Designing a minibinder against a Pyridoxamine 5'-phosphate oxidase family protein

The binder covers a mixed surface of its target, a Pyridoxamine 5'-phosphate oxidase family protein from Pseudomonadota: greasy patches lie beside charged side chains and exposed backbone. Structures and binding outcomes alike were computed from predicted interfaces; none was measured.

Target sequence: MLTQDMKDTLHKQRLGFVATVSETGEPNLSPKGTFVVVDDRTLAFGDIRSPGTIANLCHSPAVEVNFVDPLRRKGFRARGTATIHARDSDIYRLHRARFDRWGTMANRIEHIVLIDVLYAKSLSTPAYDDGAREDDLRAQWSATLLSD
Starting design, an 89-residue minibinder: MSREDEDQLLKFLAVIGAAQHASDEALEEAAAAFYDAYLQREEERELMRRALRRGRRKFPGARRFLEMGEAELREAEREAREERRRRRR

The predicted pose of the binder on its target:
């Protein structure tokens, strides 16, 4: 079940890392910038040109996605099963409008991949266990990245 | 600049800085996914432009990642201008 914090993280980061397994058991990790939340148990992404990811999911639908907010050093993982929907399918047509925010790039989506989420868990840096605060971590980034 | 805008700028710069150290085969795919995620709105494009300019000064090792971002930004701005022109018909 996707919590509201997980959905908020996805909306802010929108970039997810998709883990799949090849037919020979080799791991594959592919980033996708086209993620949307469909509902509390369903994620989707648009496949533009990811033949390795699609081939793996056709063979084995087991999938995990990770989302990370690098400033907060927090995120979540979602694990489940994927289904792949080509342009000429009813399911693709049903979900296509969810990707309108990507404009003309969305016309290049060859497949819509739906992920039925079976398990989700929040992730955070161990530093929070040692008393680190988000504002302190942010200040470190600001001092490094925004100063000339 | 608002706190949210500053956080977004920091995020963009953190990723650009990390790209200096990337040597994996997926660098190009990762860059494309990153830019696909964050060039949707005019406010995001403006923050990205600032991040790319500063990143070019601070992170010279991220040249390929920066070049991809500059190209993606240029294309996104061109598409936005064309969309506005079509709407005025």
């Amino acid at each position: 079940m996707l919590t509201q914090d997980m959905k908020d993280t996805l909306h802010k980061q929108r970039l997810g890392f998709v883990a799949t397994v090849s037919e020979t058991g080799e791991p594959n990790l592919s980033p996708k910038g086209t993620f949307v939340v469909v509902d509390d148990r369903t994620l989707a992404f648009g496949d533009i040109r990811s033949p390795g990811t699609i081939a793996n999911l056709c063979h084995s639908p087991a999938v995990e996605v990770n989302f990370v907010d690098p400033l907060r050093r927090k995120g979540f993982r979602a694990r489940g099963t994927a289904t792949i929907h080509a342009r000429d399918s009813d399911i693709y047509r049903l979900h296509r409008a969810r990707f309108d925010r990507w404009g003309t790039m969305a016309n290049r989506i060859e497949h819509i991949v739906l992920i039925d989420v079976l398990y989700a868990k929040s992730l955070s840096t161990p530093a929070y266990d040692d008393g680190a605060r988000e504002d302190d971590l942010r200040a470190q980034w600001s001092a490094t990245l925004l100063s000339d | 600049m608002s706190r949210e805008d500053e956080d977004q700028l920091l995020k963009f710069l953190a990723v650009i800085g990390a790209a200096q150290h990337a040597s994996d085969e997926a660098l190009e795919e990762a860059a494309a996914a990153f830019y696909d995620a964050y060039l949707q709105r005019e406010e995001e494009r403006e923050l990205m432009r600032r991040a790319l300019r500063r990143g070019r000064r601070k992170f010279p090792g991220a040249r390929r990642f920066l070049e991809m971002g500059e190209a993606e930004l240029r294309e996104a701005e061109r598409e936005a201008r064309e969309e506005r022109r079509r709407r005025r018909r």

On the target, P70, L71, W141, L145 and L146 offer nonpolar surface. R14, R49, R101 and R138 bring positive charge, and D69, D135 and D148 negative charge. Binder helix 1 lies along R138, W141 and L145, while helix 2 runs past Q13, R14 and P31. Helix 3 reaches the target's last residues. Each variant below was built on the incumbent, the best design so far, and compared with it.

1. Y38W was made on the starting design, and the predicted effect was strongly negative. The incumbent stayed. Y38, in binder helix 2, had packed on target Q13 and hydrogen-bonded through its side chain to that residue's backbone. The variant's predicted complex was too uncertain to show what W38 touched. Tryptophan is larger than tyrosine and lacks its hydroxyl, so a poor fit in this setting is a possible reason.

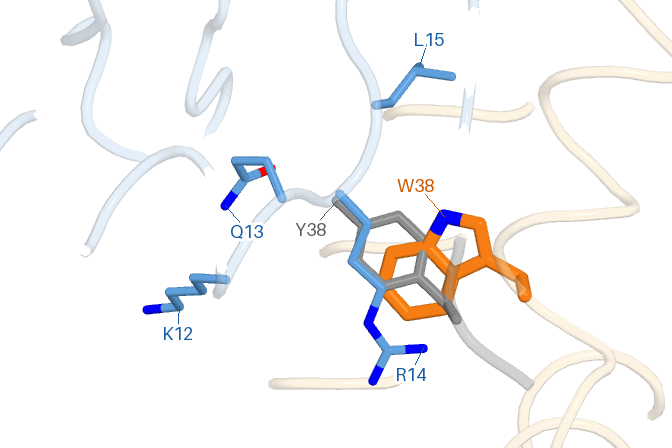
Close-up of Y38W, with the old side chain in gray, the new one in orange and target residues K12, Q13, R14 and L15 in blue. Only one of the repeated predictions is pictured each time, with dashes for its possible hydrogen bonds; some don't hold up in repeat predictions, and the text doesn't count them.

2. E6Q/D7R changed two neighbors in helix 1, and the variant was predicted to bind far more weakly. It was not carried forward. Both acids had formed salt bridges with target R138; E6 also packed on L146 and D7 on L71. No reliable new contacts could be read. A likely reason is charge: the pair removed two negative side chains beside an arginine and added a positive one. The two effects were not separated.

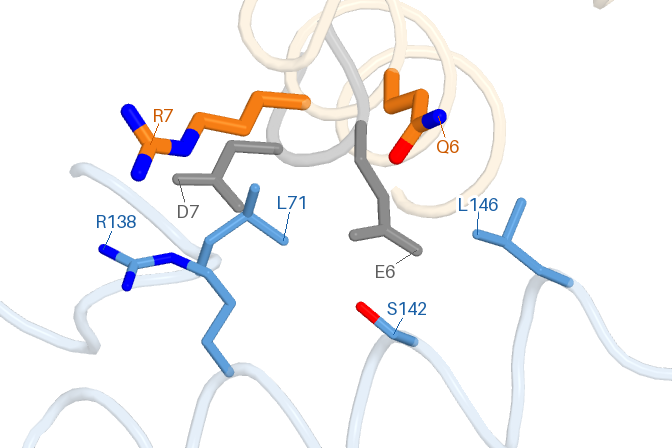
Close-up of D7R and E6Q with target residues L71, R138, S142 and L146.

3. A30L/L66I paired a helix 2 substitution with one in helix 4. The predicted effect was negative, so the starting design remained the incumbent. A30 had only grazed target P31, and L66 had no steady contact with the target. The variant's placement was uncertain, and the old contacts do not explain the loss or show which substitution caused it.

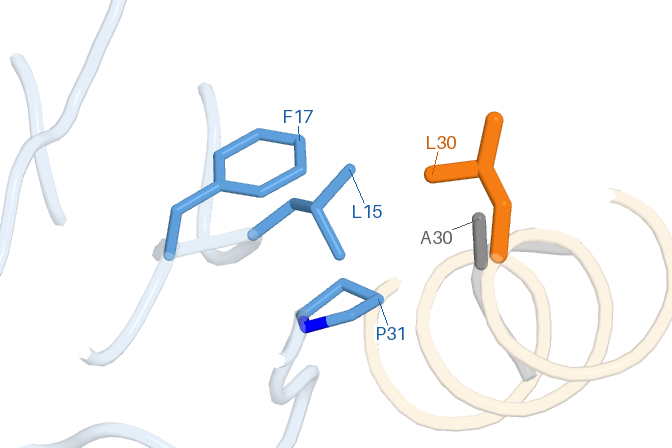
Close-up of A30L with target residues L15, F17 and P31.

4. E6D/E44G was predicted to bind more weakly, and the incumbent was kept. E6 had bridged to target R138 and packed on L146, while E44, in helix 3, had formed a salt bridge with target R14. D6 kept the negative charge on a shorter side chain; G44 had no side chain at all. Loss of the charge facing R14 may have contributed, but the pose was unclear and the substitutions were tested only together.

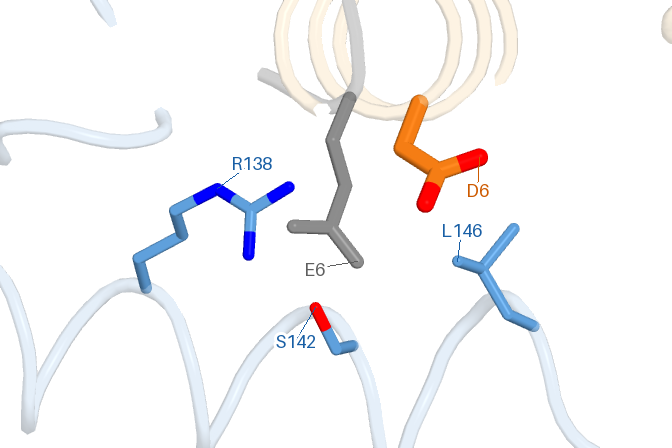
Close-up of E6D with target residues R138, S142 and L146.

5. A14L/Y38W brought tryptophan back to position 38, this time with a larger residue in helix 1. This variant was predicted to bind more tightly and became the new incumbent. A14 had packed on target W141 alone; L14 packed on P70, L71, W141 and L145. W38 packed on K12, Q13 and R14, without the tyrosine's hydrogen bond. Greater nonpolar contact around position 14 probably helped. Since Y38W alone had done badly, its effect seems to depend on its surroundings, though A14L was not tested alone.

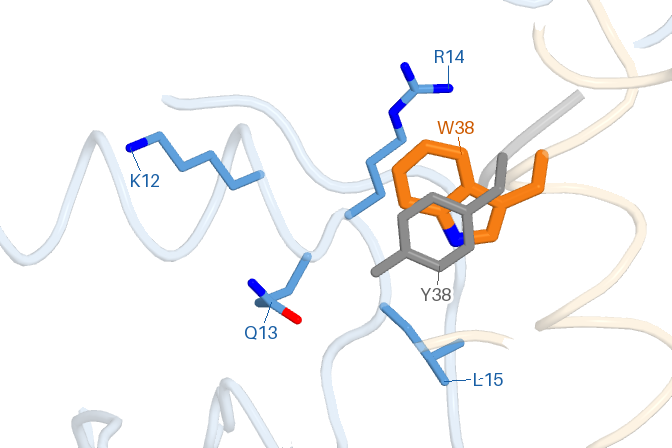
Close-up of Y38W with target residues K12, Q13, R14 and L15.

6. E29S, in helix 2, left predicted binding about the same, and the incumbent was retained. E29 had hydrogen-bonded to target S30 and packed on S30 and P31. The smaller S29 only grazed P31, and a salt bridge between binder D7 and target R72 also disappeared. The glutamate's contacts apparently contributed little overall, perhaps because they sat on a polar, replaceable part of the interface.

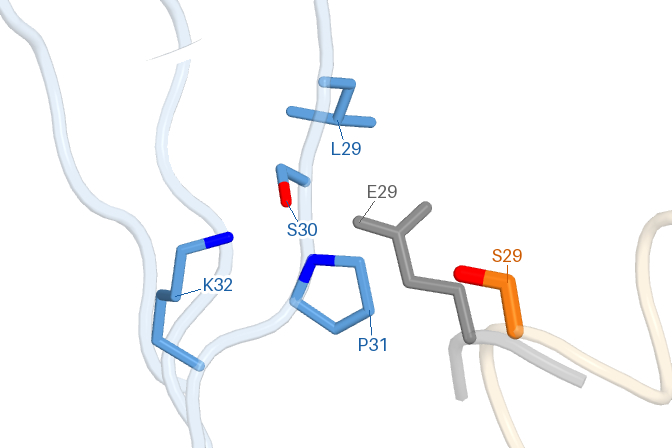
Close-up of E29S with target residues L29, S30, P31 and K32.

7. K11Y/W38Y had a negative predicted effect and was set aside. In the incumbent, K11 of helix 1 formed a salt bridge with target D69 and packed on Q13 and L71. Y11 packed on Q13 and P70 but could not replace that charge pairing. At position 38, tyrosine gained a hydrogen bond to the backbone of target R14 but lost packing on K12 and Q13. The missing salt bridge is one plausible reason; the smaller aromatic ring is another.

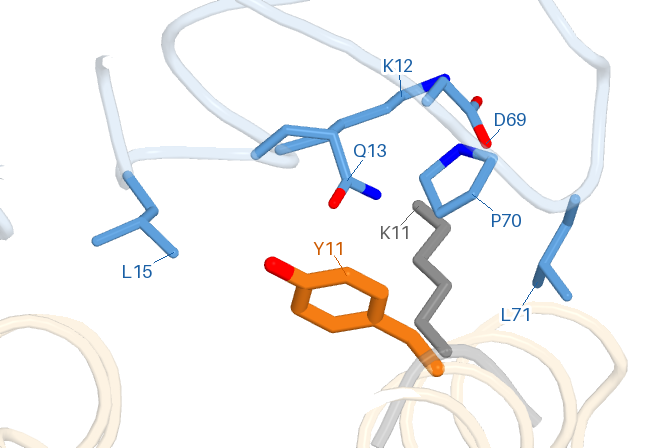
Close-up of K11Y with target residues K12, Q13, L15, D69, P70 and L71.

8. E6W/L10E exchanged an acid for a large aromatic residue and a nonpolar residue for an acid, both in helix 1. It was predicted to bind more weakly, leaving the incumbent in place. W6 still packed on target L146 but lost E6's salt bridge with R138. E10 formed its own bridge to R138 and a hydrogen bond to S142, yet gave up L10's packing on L71 and L145. Putting charge where leucine had met nonpolar surface probably cost more than the new polar contacts returned.

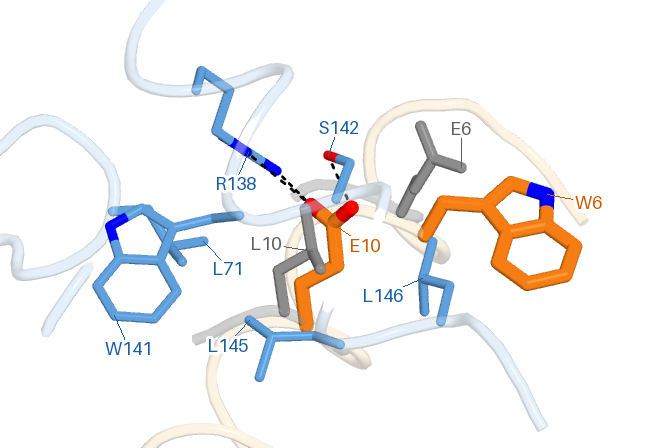
Close-up of L10E and E6W with target residues L71, R138, W141, S142, L145 and L146.

9. R3Q, near the start of helix 1, made little predicted difference, and the incumbent was kept. R3 had bridged to target D135 while lying close to two like charges, R72 and R138. Q3 only brushed those arginines. Losing the attraction and the repulsion together may explain the near balance.

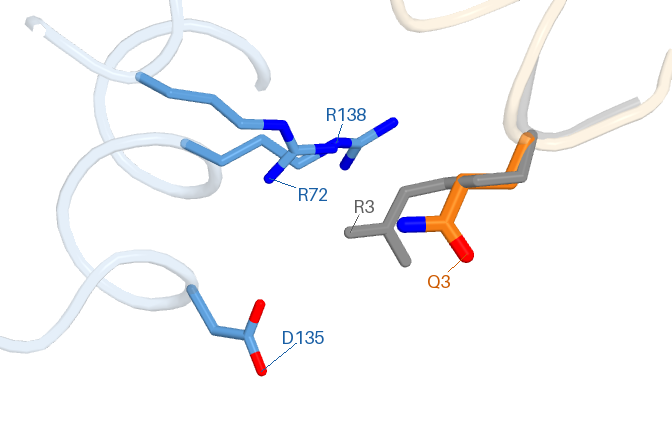
Close-up of R3Q with target residues R72, D135 and R138.

10. L14I/A32E combined a change of side-chain shape in helix 1 with a new acid in helix 2. The predicted effect was positive, and this variant replaced the incumbent. I14 packed on the same four target residues as L14: P70, L71, W141 and L145. A32 had made no steady contact, whereas E32 formed a salt bridge with target R49. That new charge pairing is a reasonable explanation, but neither substitution was isolated.

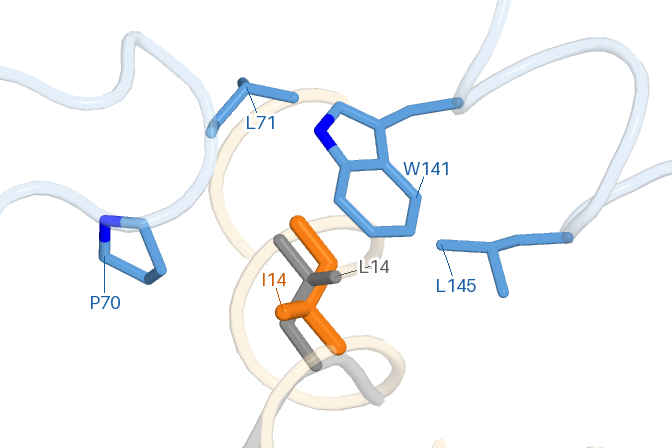
Close-up of L14I with target residues P70, L71, W141 and L145.

11. L13Y/F34W enlarged one side chain in each of the first two helices. It was predicted to bind more weakly and was not adopted. Y13 packed on target L145 and L146, where L13 had packed on L145 only; W34 packed on L15, which F34 had merely grazed. Binder L9 lost its packing on L146. The local contacts mostly grew, so they do not account for the result.

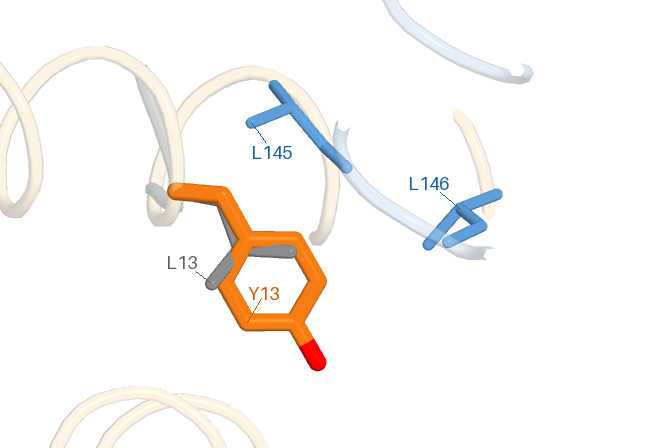
Close-up of L13Y with target residues L145 and L146.

12. K58L, in helix 3, was predicted to bind about as well as the incumbent, which stayed. K58's side chain had hydrogen-bonded to the backbone of target T144 and S147 and packed on L145. L58 lost the hydrogen bonds but still packed on L145. That retained nonpolar contact may have offset the loss.

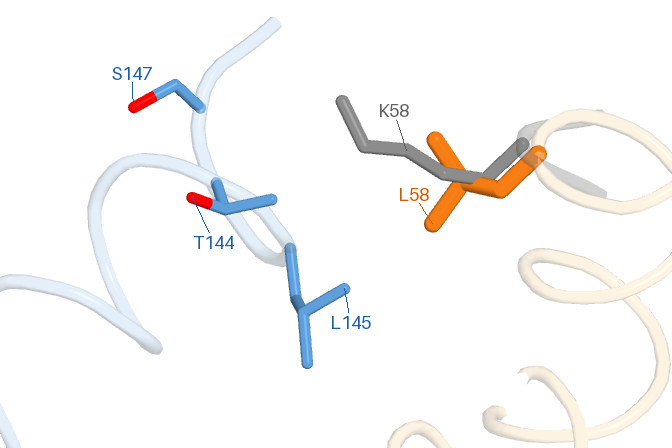
Close-up of K58L with target residues T144, L145 and S147.

13. R3M returned to the start of helix 1, and its predicted effect was strongly negative. The incumbent was unchanged. R3 had bridged to target D135 and packed on R138, close to that like charge. No dependable contacts could be read for M3. Lost charge alone is a poor explanation, because neutral Q3 had been tolerated; a nonpolar side chain among charged groups may be the difference.

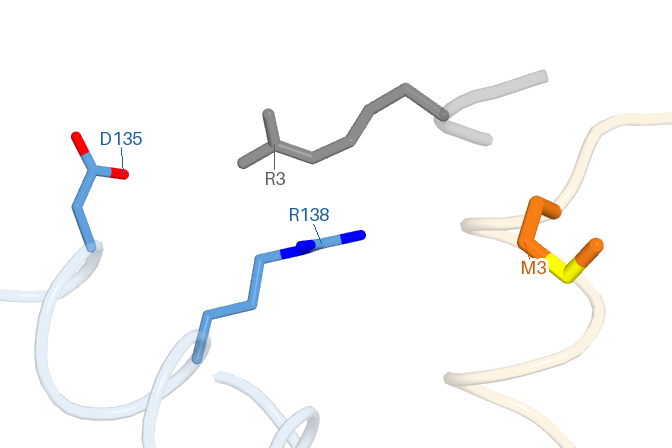
Close-up of R3M, laid onto the earlier design's pose, with target residues D135 and R138.

14. R41E reversed the charge of a binder loop residue, with almost no predicted effect. The incumbent was retained. R41 had been near the like charge of target R101, but E41 formed no steady contact. With no attraction gained, removing a nearby repulsion apparently mattered little.

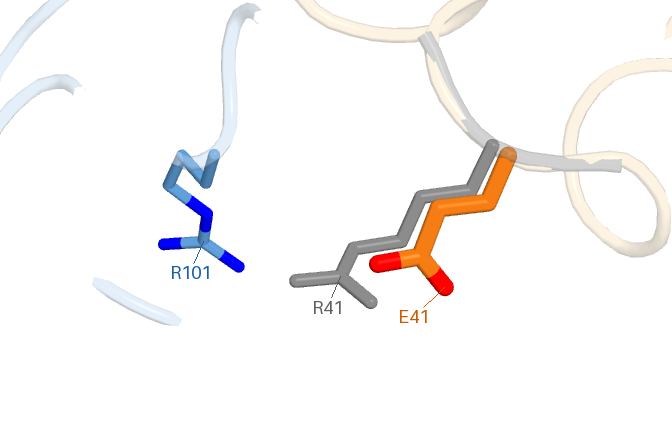
Close-up of R41E with target residue R101.

15. E6M/F59Q was predicted to bind far more weakly, so it was not carried forward. E6 had bridged to target R138 and packed on L146, while F59, in a binder loop, had packed on L145. The new contacts could not be read with confidence. The variant removed a charge facing an arginine and put a polar side chain against a leucine; either mismatch could have contributed.

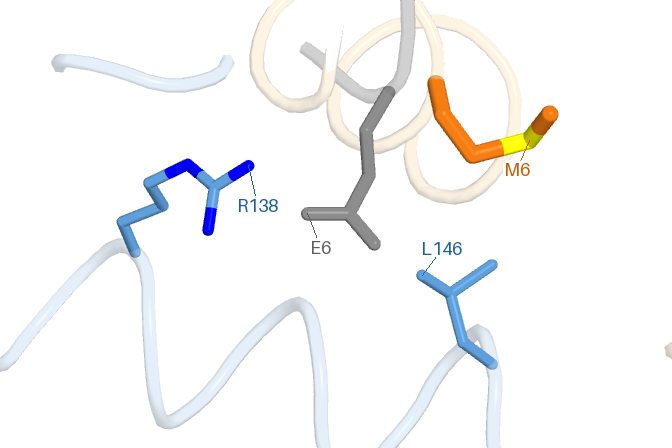
Close-up of E6M, laid onto the earlier design's pose, with target residues R138 and L146.

16. I14V/R54V placed valine in helices 1 and 3, and the predicted effect was negative. The incumbent held. V14 kept packing on target P70 and W141 but lost L71 and L145. R54 had bridged to D148, hydrogen-bonded to the backbone of L146 and packed on that residue; V54 only grazed L145. Less nonpolar packing and the lost polar contacts both fit the decline, but their shares are unknown.

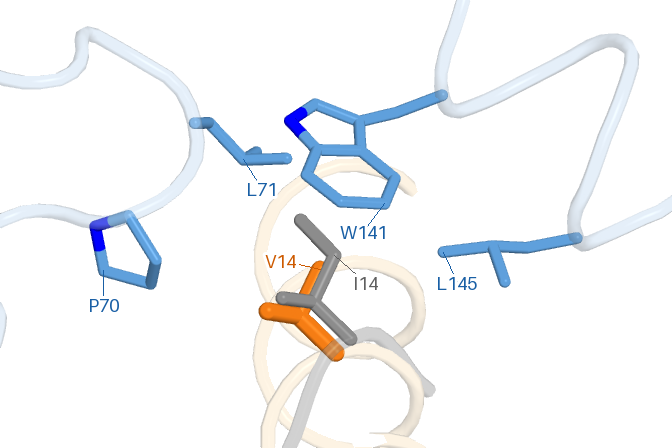
Close-up of I14V with target residues P70, L71, W141 and L145.

17. A30L was tried alone in helix 2. It was predicted to bind more tightly and became the incumbent. A30 had touched only target P31, and lightly; L30 lightly touched both L15 and P31. A little more nonpolar contact may have helped. The earlier loss with A30L had included L66I and a different background, so its cause remains open.

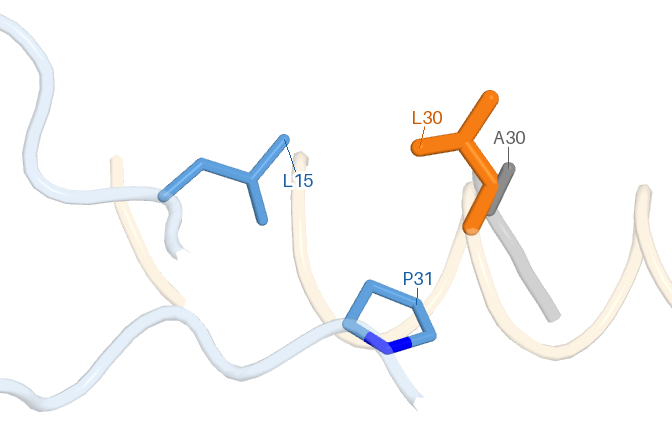
Close-up of A30L with target residues L15 and P31.

18. D7E/Q8S altered adjacent helix 1 residues, and the variant was predicted to bind more weakly. The incumbent stayed. E7 kept the salt bridge with target R138 and added one with R72, while S8 lost a slight contact with K12. Elsewhere, K11 lost its bridge to D69 and I14 its packing on L71. Those losses may outweigh the added charge pairing, though the pair was not separated.

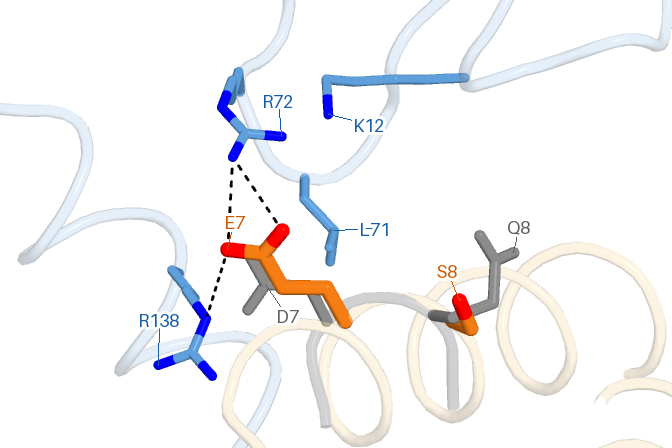
Close-up of D7E and Q8S with target residues K12, L71, R72 and R138.

The best design overall was therefore the A30L variant, which carried A14I, A30L, A32E and Y38W relative to the start. It was predicted to bind far more tightly than the starting design.

Final design: MSREDEDQLLKFLIVIGAAQHASDEALEELAEAFYDAWLQREEERELMRRALRRGRRKFPGARRFLEMGEAELREAEREAREERRRRRR

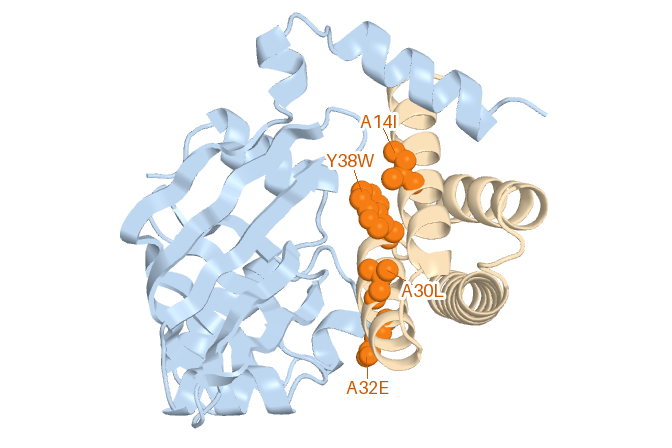
The whole final complex, with the target in pale blue, the binder in pale orange and the side chains that differ from the start as orange spheres.

What this target wants from a binder

The predictions favor a nonpolar helix 1 surface against target P70, L71, W141 and L145. Leucine and isoleucine at position 14 both appeared in improved variants; valine appeared in a weaker one, alongside R54V. Keeping L10 nonpolar also looks sensible, although L10E was tested only with E6W.

Beside target R138, the predictions favor acids at positions 6 and 7. Every variant that changed either residue fared worse, even when the charge was kept, but each carried a second substitution. Position 3 accepted glutamine but not methionine, so a polar side chain seems the safer choice there. K11, facing D69, and R54, near D148, are best left basic, with the same doubt about paired changes.

In helix 2, the predictions favor leucine at position 30 in the later background, and tryptophan at 38 when position 14 is also filled. Glutamate at 32 can pair with target R49, though its benefit was not isolated. Positions 29, 41 and 58 tolerated the single substitutions tried, which leaves them some freedom. The main things to avoid are positive charge facing R138, charge buried against the leucines, and the assumption that a substitution will behave the same way in every background.